User: Which surface of the phage tail tube protein GTA-gp10, from Roseicitreum antarcticum, does this nanobody cover?

Target: MGGPNRETVVVTLSDGSALHLRFDINAVCDFEEVMTAGGFDATRELHRMETSVRPTVSAVRAMVYASAREKRPDLTLRHVGDLLRTDGEALVKAAREAMQRAAPDPAPEGEAAEKQTPPNP

Starting nanobody: DVQLQASGGGSVQAGGSLRLSCVASQNILGNMIVGWYRQVPGSQRERVALIFLGRRFYAGSVEGRFTISRDNAKNSIYLQMNNLKPEDSAVYYCRASGRQAYWGQGTQVTVSS

This is the structural model for those sequences.
């Protein structure tokens, strides 16, 4: 716990303040909840964000909202929507970076995949 | 209409291990958020571990001890639980979600001190 969190992206907003984004287990669940409540498929929308296809505004807002909650649980979806109007490009870039920093864990096969001699023929 | 069947719970001594399994009735897990939750009576259900687009996420309380994995060929999700503590005692539920969420029936894990 004490060290710097390399998963956290810090974005400087146009008013000079900083927003911290981290895409952890709680952020995944918050993103899913928001997207589902809006009638969207959370997995499909996240796929769009990863593939650099133009994501929906709703997905970007949900991602920023969910990723900011650790340090800013006071922000609402409406507040984030307003931030997208003034800082949209920076926030999209930061949200994508936060997703990238949540890199896949090594495959579970690595734990059992040390080269065991195959069964003798 | 996706059904999830969770199994592998049981009683173990503290420090022991269990492996939970969850089998889906259809081959659709690959594009879903999948994971494990747990609930102690009288408490809210809490997140334990998730897989989302190849990324694995864990609650801080289980990180380093639990490993979530997925075998798409078997339509299965697993939770390997090592170094179990009495605080891990709960009913464990698997969940898969996309356009809607599907829950498995719970499987009880009991860890004795």
């Amino acid at each position: 716990m004490g060290g710097p969190n390399r998963e956290t992206v810090v974005v400087t907003l146009s008013d000079g303040s900083a927003l911290h984004l981290r895409f952890d287990i709680n952020a995944v669940c918050d993103f899913e909840e928001v997207m589902t409540a809006g009638g969207f498929d959370a997995t499909r929308e996240l796929h769009r964000m990863e593939t650099s296809v133009r994501p929906t505004v709703s997905a970007v807002r949900a991602m920023v909202y969910a990723s900011a909650r650790e340090k800013r649980p006071d922000l609402t979806l409406r507040h984030v929507g307003d931030l997208l109007r003034t800082d949209g490009e920076a926030l999209v870039k930061a949200a994508r970076e936060a997703m990238q920093r949540a890199a896949p864990d090594p495959a579970p096969e690595g734990e059992a995949a040390e080269k065991q001699t195959p069964p003798n023929p | 209409d996706v059904q999830l069947q969770a199994s592998g719970g049981g009683s173990v001594q503290a420090g022991g291990s269990l492996r939970l399994s969850c089998v889906a009735s259809q081959n659709i897990l690959g594009n879903m958020i999948v994971g494990w939750y747990r609930q102690v009576p009288g408490s809210q259900r809490e997140r334990v571990a998730l897989i989302f687009l190849g990324r694995r996420f864990y609650a801080g309380s289980v990180e380093g001890r639990f490993t979530i994995s997925r075998d798409n060929a078997k339509n299965s999700i697993y939770l390997q639980m090592n170094n179990l503590k009495p605080e891990d005692s709960a009913v464990y539920y698997c969940r898969a979600s996309g356009r809607q969420a599907y829950w498995g029936q719970g499987t009880q894990v009991t860890v004795s001190s």

Advisor: It covers a largely helical patch. The target offers hydrophobic side chains at F23, I25, V28 and L46, acidic ones at E32 and E50, and a stretch from M99 onward that runs into a proline-rich loop. Numbering is sequential along each chain and follows no antibody scheme. All structures and changes in binding here are computed, and none is confirmed by measurement.

User: Round 1 makes the substitutions M32→Y/G54→Q in the nanobody. M32 only grazes target T43, and G54 target D105. What happens?

Advisor: Computed binding is essentially unchanged, so the starting design remains the current lead. Q54 makes a backbone hydrogen bond with target D105, while binder R56 loses target P106 and P108. Gain and loss may cancel.

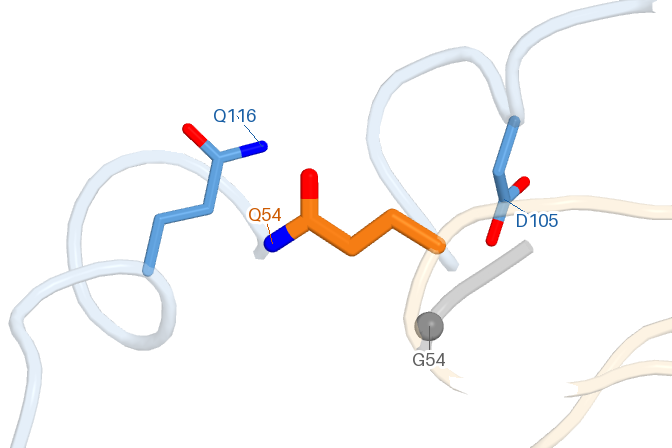
G54→Q near target D105 and Q116, with the old side chain gray, the new one orange and target residues blue. Only one of the repeated predictions is pictured each time, with dashes for its possible hydrogen bonds; only those that persist from model to model count as bonds in the text.

User: Round 2 is N31→T/G98→N. N31 has a backbone hydrogen bond to target T43, and G98 lies lightly against target D41, A42 and T43.

Advisor: This scores above the start and becomes the current lead. T31 merely brushes target T43, and N98 target E32 and T36. These faint contacts don't explain the gain, and neither substitution can be credited alone.

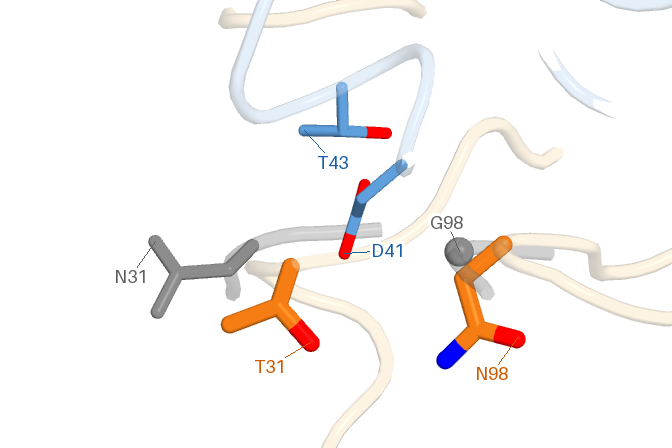
N31→T/G98→N with target D41 and T43.

User: What about L50→E/R56→Y in round 3? L50 rests on target I25 and V28, and R56 on target A107 and P108.

Advisor: Computed binding falls sharply, and the pair is dropped. The model cannot place the nanobody reliably. Burying a carboxylate against two hydrophobic side chains is probably costly, though Y56 may contribute.

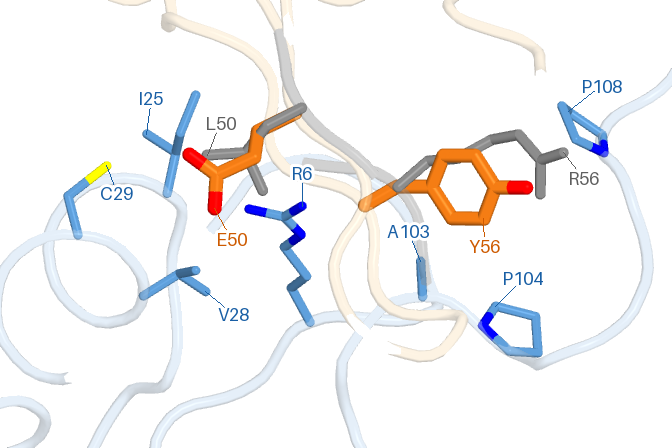
L50→E/R56→Y laid onto the earlier design's pose, with target I25, V28 and P108.

User: Round 4 tries G54→Q/R55→N. G54 skims target P104 and D105. R55 forms a salt bridge with target E50 and hydrogen bonds to the target backbone at M99 and A102.

Advisor: The variant is predicted to bind much worse and is set aside. The nanobody shifts, with N55 hydrogen bonding to target E50 and A102 and touching A103, while Q54 makes little contact. A short, neutral amide may replace too little of arginine's reach and charge.

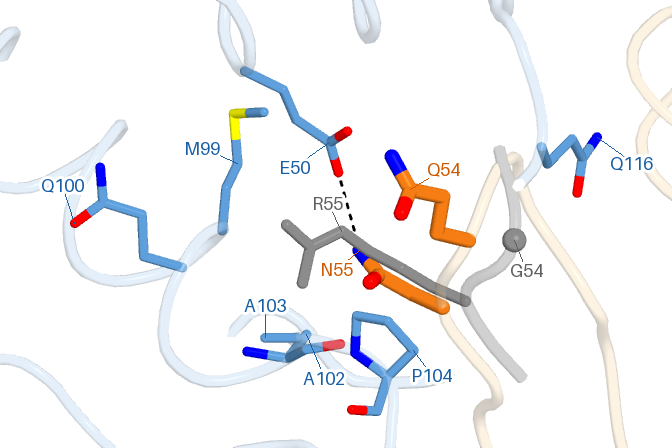
G54→Q/R55→N with target E50, M99, A102 and P104.

User: Round 5 is L50→T/F57→R. L50 covers target I25 and V28, and F57 sits among target F23, D24, I25, V28 and A102.

Advisor: The modelled interface deteriorates badly, and neither is kept. No dependable pose emerges. Both substitutions put polar groups on the same hydrophobic patch, which likely spoils its packing.

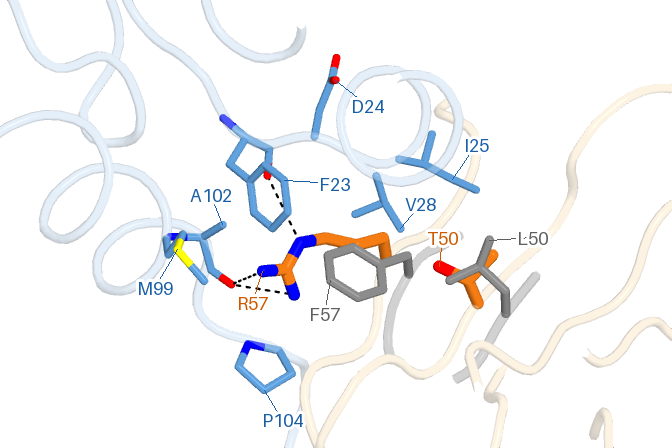
L50→T/F57→R with target F23, I25, V28 and A102.

User: And T31→L/R95→H in round 6? T31 hardly meets target T43, and R95 forms a salt bridge with target E32.

Advisor: It scores far below the current lead, which stays. The binding position becomes uncertain. Histidine is shorter than arginine and mostly uncharged, so losing the salt bridge is a plausible cause, although L31 cannot be excluded.

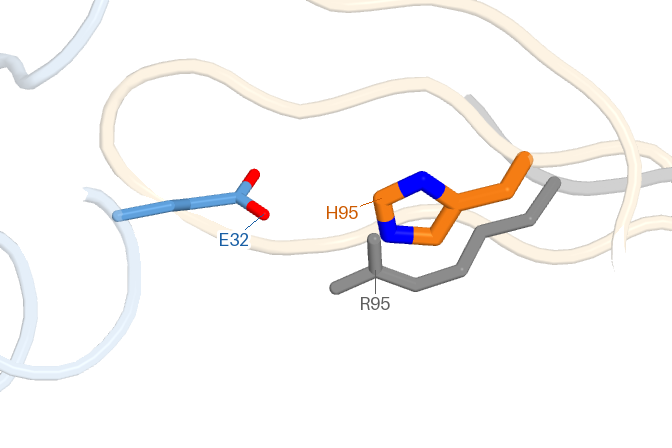
R95→H with target E32.

User: Round 7 is R55→Y alone, replacing the arginine that holds target E50 and the backbone of M99 and A102.

Advisor: Computed binding goes down steeply, so arginine stays. In a shifted pose, Y55 lies against target E50, M99, A102 and A103 and keeps the M99 hydrogen bond, while binder T31 gains one to target T43. The ring makes no polar bond to E50, so in these surroundings its packing apparently fails to repay the lost salt bridge.

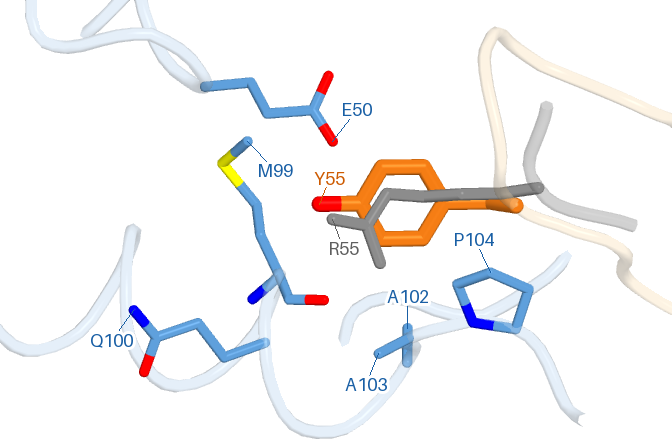
R55→Y with target E50, M99, A102 and A103.

User: Round 8 combines F52→V/R55→F. F52 contacts target V28, T43 and L46, and R55 is still paired with target E50.

Advisor: This is predicted to bind far worse and is discarded. There is no trustworthy pose to inspect. Phenylalanine can offer target E50 neither a charge nor a hydrogen bond, which may matter, but this round cannot separate the two substitutions.

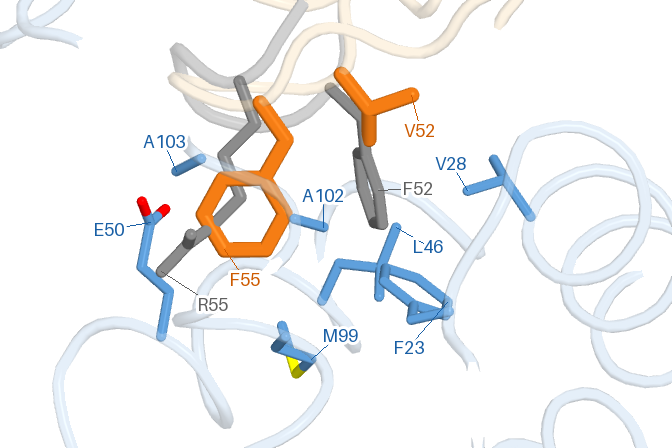
F52→V/R55→F with target V28, L46, E50 and M99.

User: Round 9 brings G54→R/F57→W. G54 is just within reach of target P104 and D105, and F57 occupies the patch around target F23, I25 and V28.

Advisor: The pair scores about level with the current lead and is not adopted. W57 keeps phenylalanine's contacts and hydrogen bonds to the backbone of target F23, while R54 bonds backbone to backbone with target D105. The pose shifts, however, and binder I33, F52 and L53 each lose a contact. A larger ring seems tolerated, at some cost nearby.

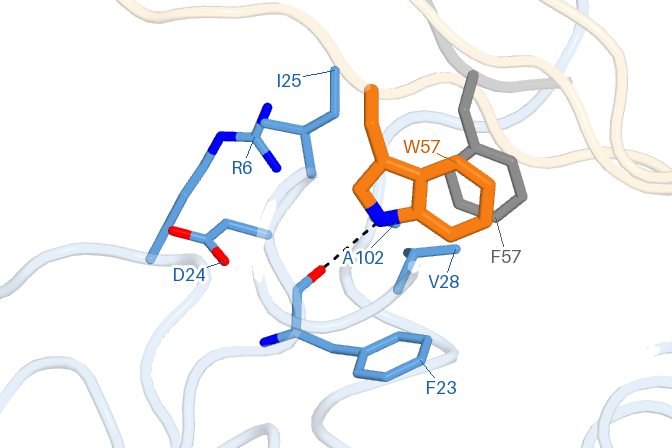
F57→W with target F23, D24, I25, V28 and A102.

User: How does round 10 fare, with F52→G/R56→K? F52 leans on target V28, T43 and L46, and R56 on target A107 and P108.

Advisor: The modelled interface deteriorates greatly, and both are rejected. G52 has no lasting contact, K56 moves to target D105, and binder L50 loses target V28. Removing the side chain at 52 altogether may leave a gap and loosen CDR2.

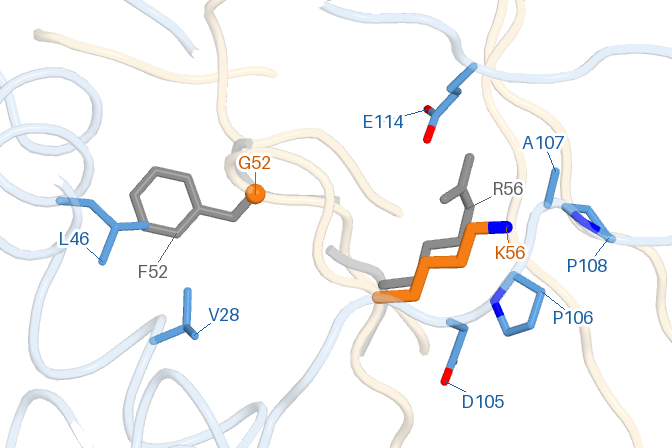
F52→G/R56→K with target V28, L46, D105 and P108.

User: Round 11 takes F52→V by itself, changing the residue that faces target V28, T43 and L46.

Advisor: Computed binding goes up, making this the current lead. V52 only lightly touches target V28 and L46, but binder R55 gains a hydrogen bond to the backbone of target Q100, and binder R70 reaches target E114. A compact hydrophobic side chain may let its neighbours settle better. This also points to F55 as the likelier problem in round 8.

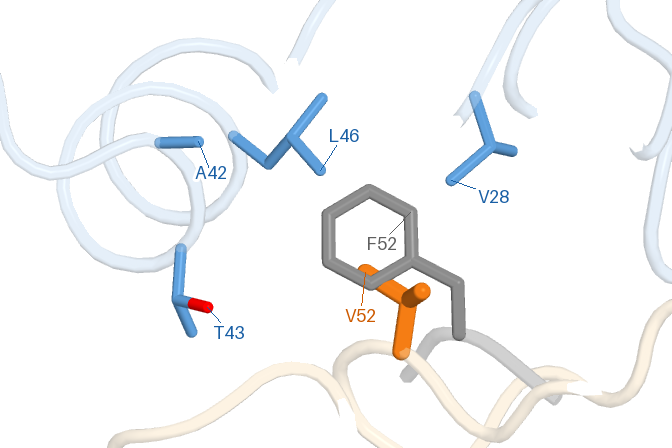
F52→V with target V28, T43 and L46.

User: Round 12 is R55→S/F57→E. R55 now engages target E50, M99, Q100 and A103, and F57 still covers the patch around target I25 and V28.

Advisor: Predicted binding is far worse, so the current lead stands. The model finds no convincing placement. Serine probably cannot reach arginine's partners, and glutamate brings a negative charge to a hydrophobic surface beside target D24.

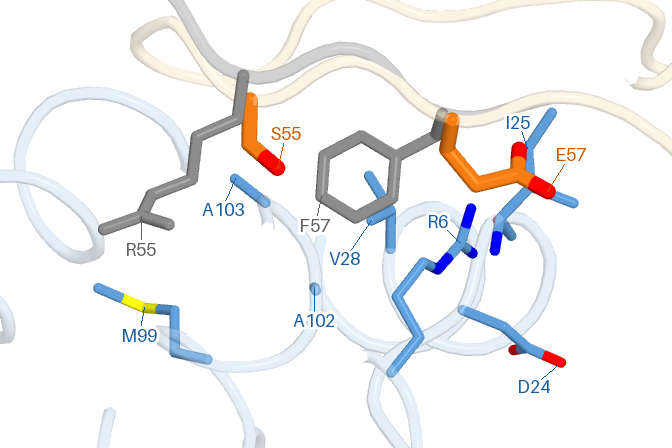
R55→S/F57→E laid onto the earlier design's pose, with target D24, I25, V28 and M99.

User: In round 13 we have Y58→W/S97→G. Y58 grazes target I25, and S97 hydrogen bonds to target E32.

Advisor: The design scores far below the current lead and goes no further. W58 meets target A103 in a shifted pose, G97 loses the hydrogen bond, and binder L50 comes off target V28. Either the missing hydroxyl or the bulkier ring could be responsible.

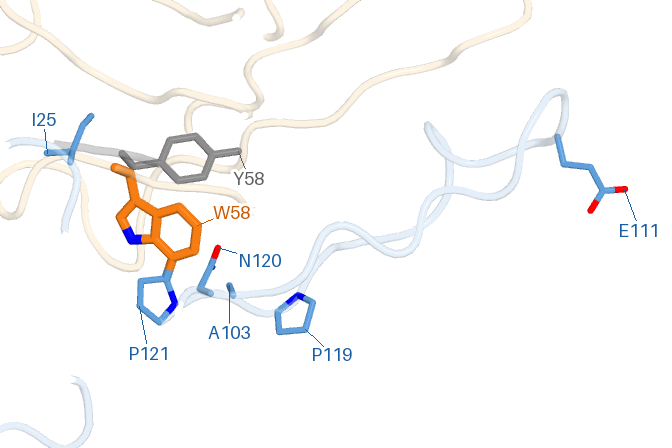
Y58→W with target I25 and A103.

User: Round 14 is I33→L/Y58→H. I33 lies against target E32 and has a backbone hydrogen bond to target T43, while Y58 is at the edge of target I25.

Advisor: Computed binding holds roughly steady, and the current lead is retained. L33 and H58 reproduce the old contacts. Binder V52 packs more closely on target T43 and L46, while binder R55 loses its bond to target Q100. Both positions seem to accept modest changes.

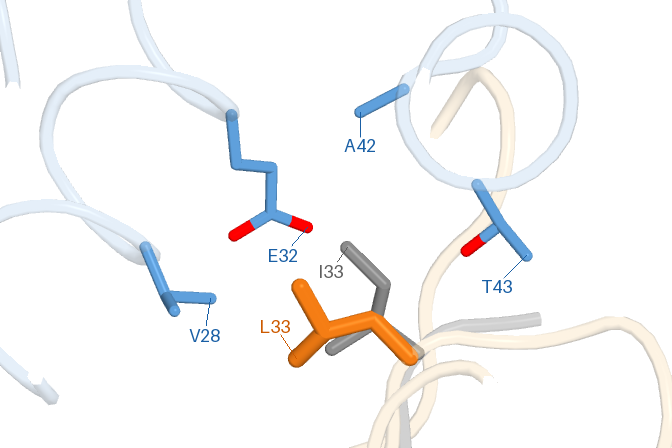
I33→L with target V28, E32 and T43.

User: What follows from L53→V/R99→Y in round 15? L53 spans target T43, L46 and H47, and R99 hydrogen bonds to the backbone of target G39.

Advisor: A large deterioration of the modelled interface rules the pair out. V53 keeps target L46 and H47 but loses T43, Y99 rests on target D41, and binder R55 loses its bond to target M99. Valine may be too short for this helix face, though tyrosine could share the blame.

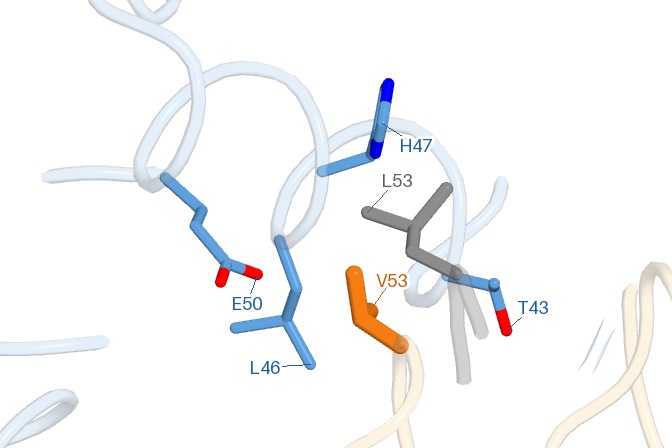
L53→V with target T43, L46 and H47.

User: Round 16 tests T31→N/R95→K. T31 brushes target T43, and R95 is the salt-bridge partner of target E32.

Advisor: It is predicted to bind worse and is not kept. K95 preserves the salt bridge, and N31 skims target T43 and T117 to P119. Binder R47 gains a salt bridge with target D30, while binder R55 loses target Q100. Lysine may hold E32 less well than arginine's broad guanidinium group, or undoing part of round 2 may be the cost.

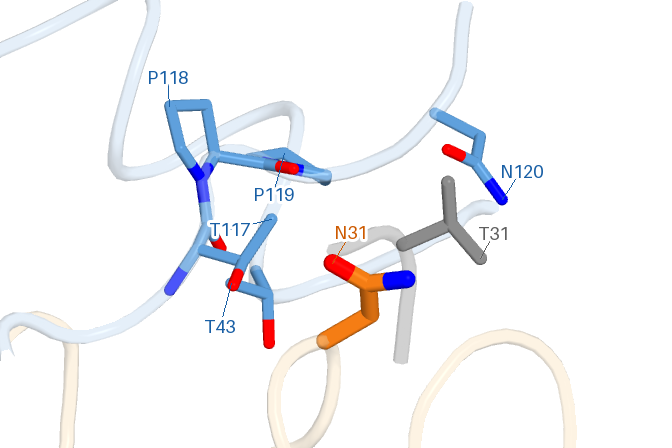
T31→N with target T43, T117, P118 and P119.

User: Round 17 is M32→T/S97→R. M32 has slight contact with target T43, and S97 donates a hydrogen bond to target E32.

Advisor: Computed binding drops a long way, leaving the current lead in place. T32 remains peripheral, and R97 presses against target E32 with neither a hydrogen bond nor a salt bridge. As in round 13, a large loss accompanies removal of the serine, suggesting that its small hydroxyl group suits this spot, though neither round isolates it.

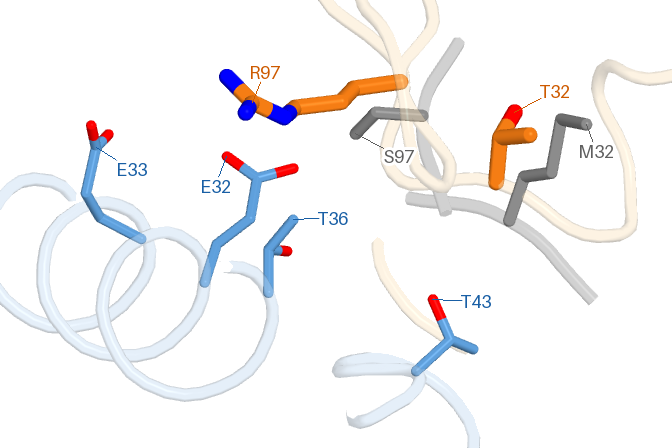
M32→T/S97→R with target E32, T36 and T43.

User: Round 18 makes G54→Q/R99→L. G54 now has no stable target contact, and R99 bonds to the backbone of target G39.

Advisor: The modelled interface improves, and this becomes the current lead. L99 settles on target G39 and F40, binder V52 firms up against target L46, and Q54 has no lasting partner. Leucine's hydrophobic contact is the likelier source, since Y99 in round 15 lay on target D41 instead, but the two substitutions are not separated.

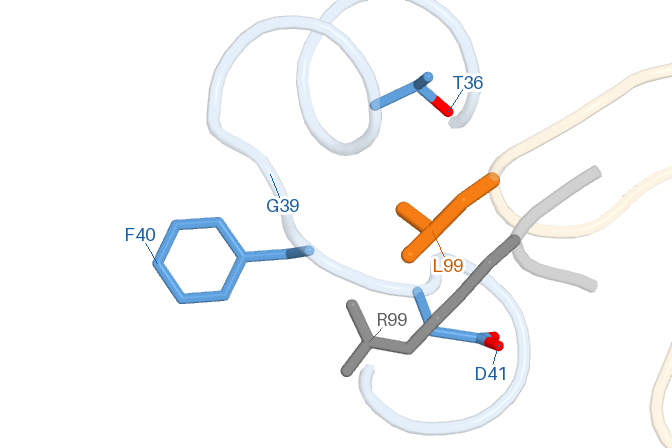
R99→L with target G39, F40 and D41.

User: Round 19 is L50→I/R55→Y. L50 sits on target I25 and V28, and R55 has its salt bridge with target E50 and bonds to the target backbone at M99 and Q100.

Advisor: The variant scores above the current lead and replaces it. I50 keeps leucine's contacts. The pose shifts, and Y55 nestles among target F23, L46, M99, A102 and A103 while hydrogen bonding to target E50. Binder Q54 also bonds to E50 and touches target P104.

The same tyrosine fared badly in round 7, when binder F52 and G54 were present. Valine at 52 may now leave room for the ring, while Y55 and Q54 together satisfy the target's carboxylate. That is an inference, since positions 50 and 99 differ too.

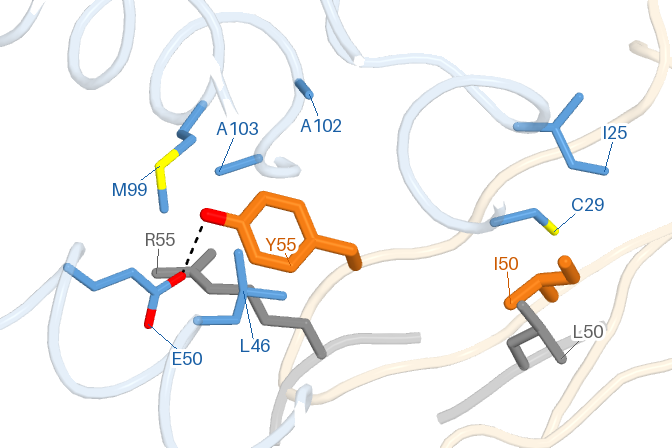
L50→I/R55→Y with target I25, L46, E50, M99 and A102.

User: Which design is best overall?

Advisor: The one from round 19, which carries N31→T/L50→I/F52→V/G54→Q/R55→Y/G98→N/R99→L. It is predicted to bind far better than the start, and its interface is modelled with confidence.

Final nanobody: DVQLQASGGGSVQAGGSLRLSCVASQNILGTMIVGWYRQVPGSQRERVAIIVLQYRFYAGSVEGRFTISRDNAKNSIYLQMNNLKPEDSAVYYCRASNLQAYWGQGTQVTVSS

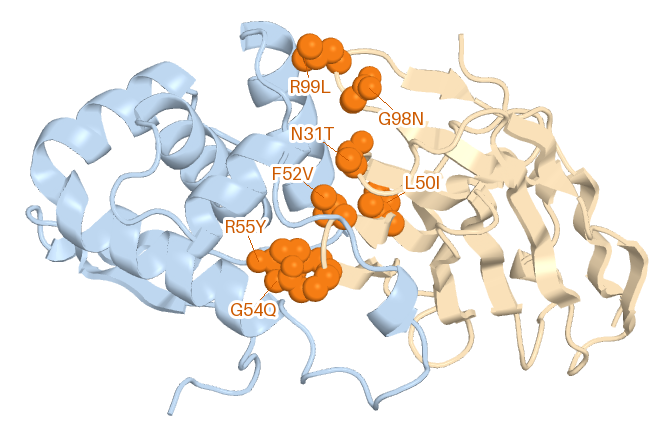
The final complex, with the target pale blue, the binder pale orange and side chains that differ from the start as orange spheres.

User: So what does this target want from a binder?

Advisor: The predictions favor a hydrophobic centre, supplied mostly by CDR2, with polar partners for the target's two glutamates. Over target I25 and V28, they favor leucine or isoleucine at binder position 50 and an aromatic ring at 57, with framework R47 hydrogen bonding to target N26 alongside. Against target T43, L46 and H47, they favor a compact valine at 52 and leucine at 53. Leucine at 99 appears to suit target G39 and F40.

Target E32 is best served in these models by binder R95 and S97, with I33 packed beside them. Target E50 takes either a salt bridge from binder R55 or hydrogen bonds from Y55 and Q54, but tyrosine is favored only in the company of the other retained substitutions.

The predictions argue against polar or charged side chains at 50 and 57, glycine at 52, short side chains at 55, and replacing R95 or S97, although these warnings rest on paired substitutions. They also show that a substitution rejected in one setting can deserve another look once its neighbours change.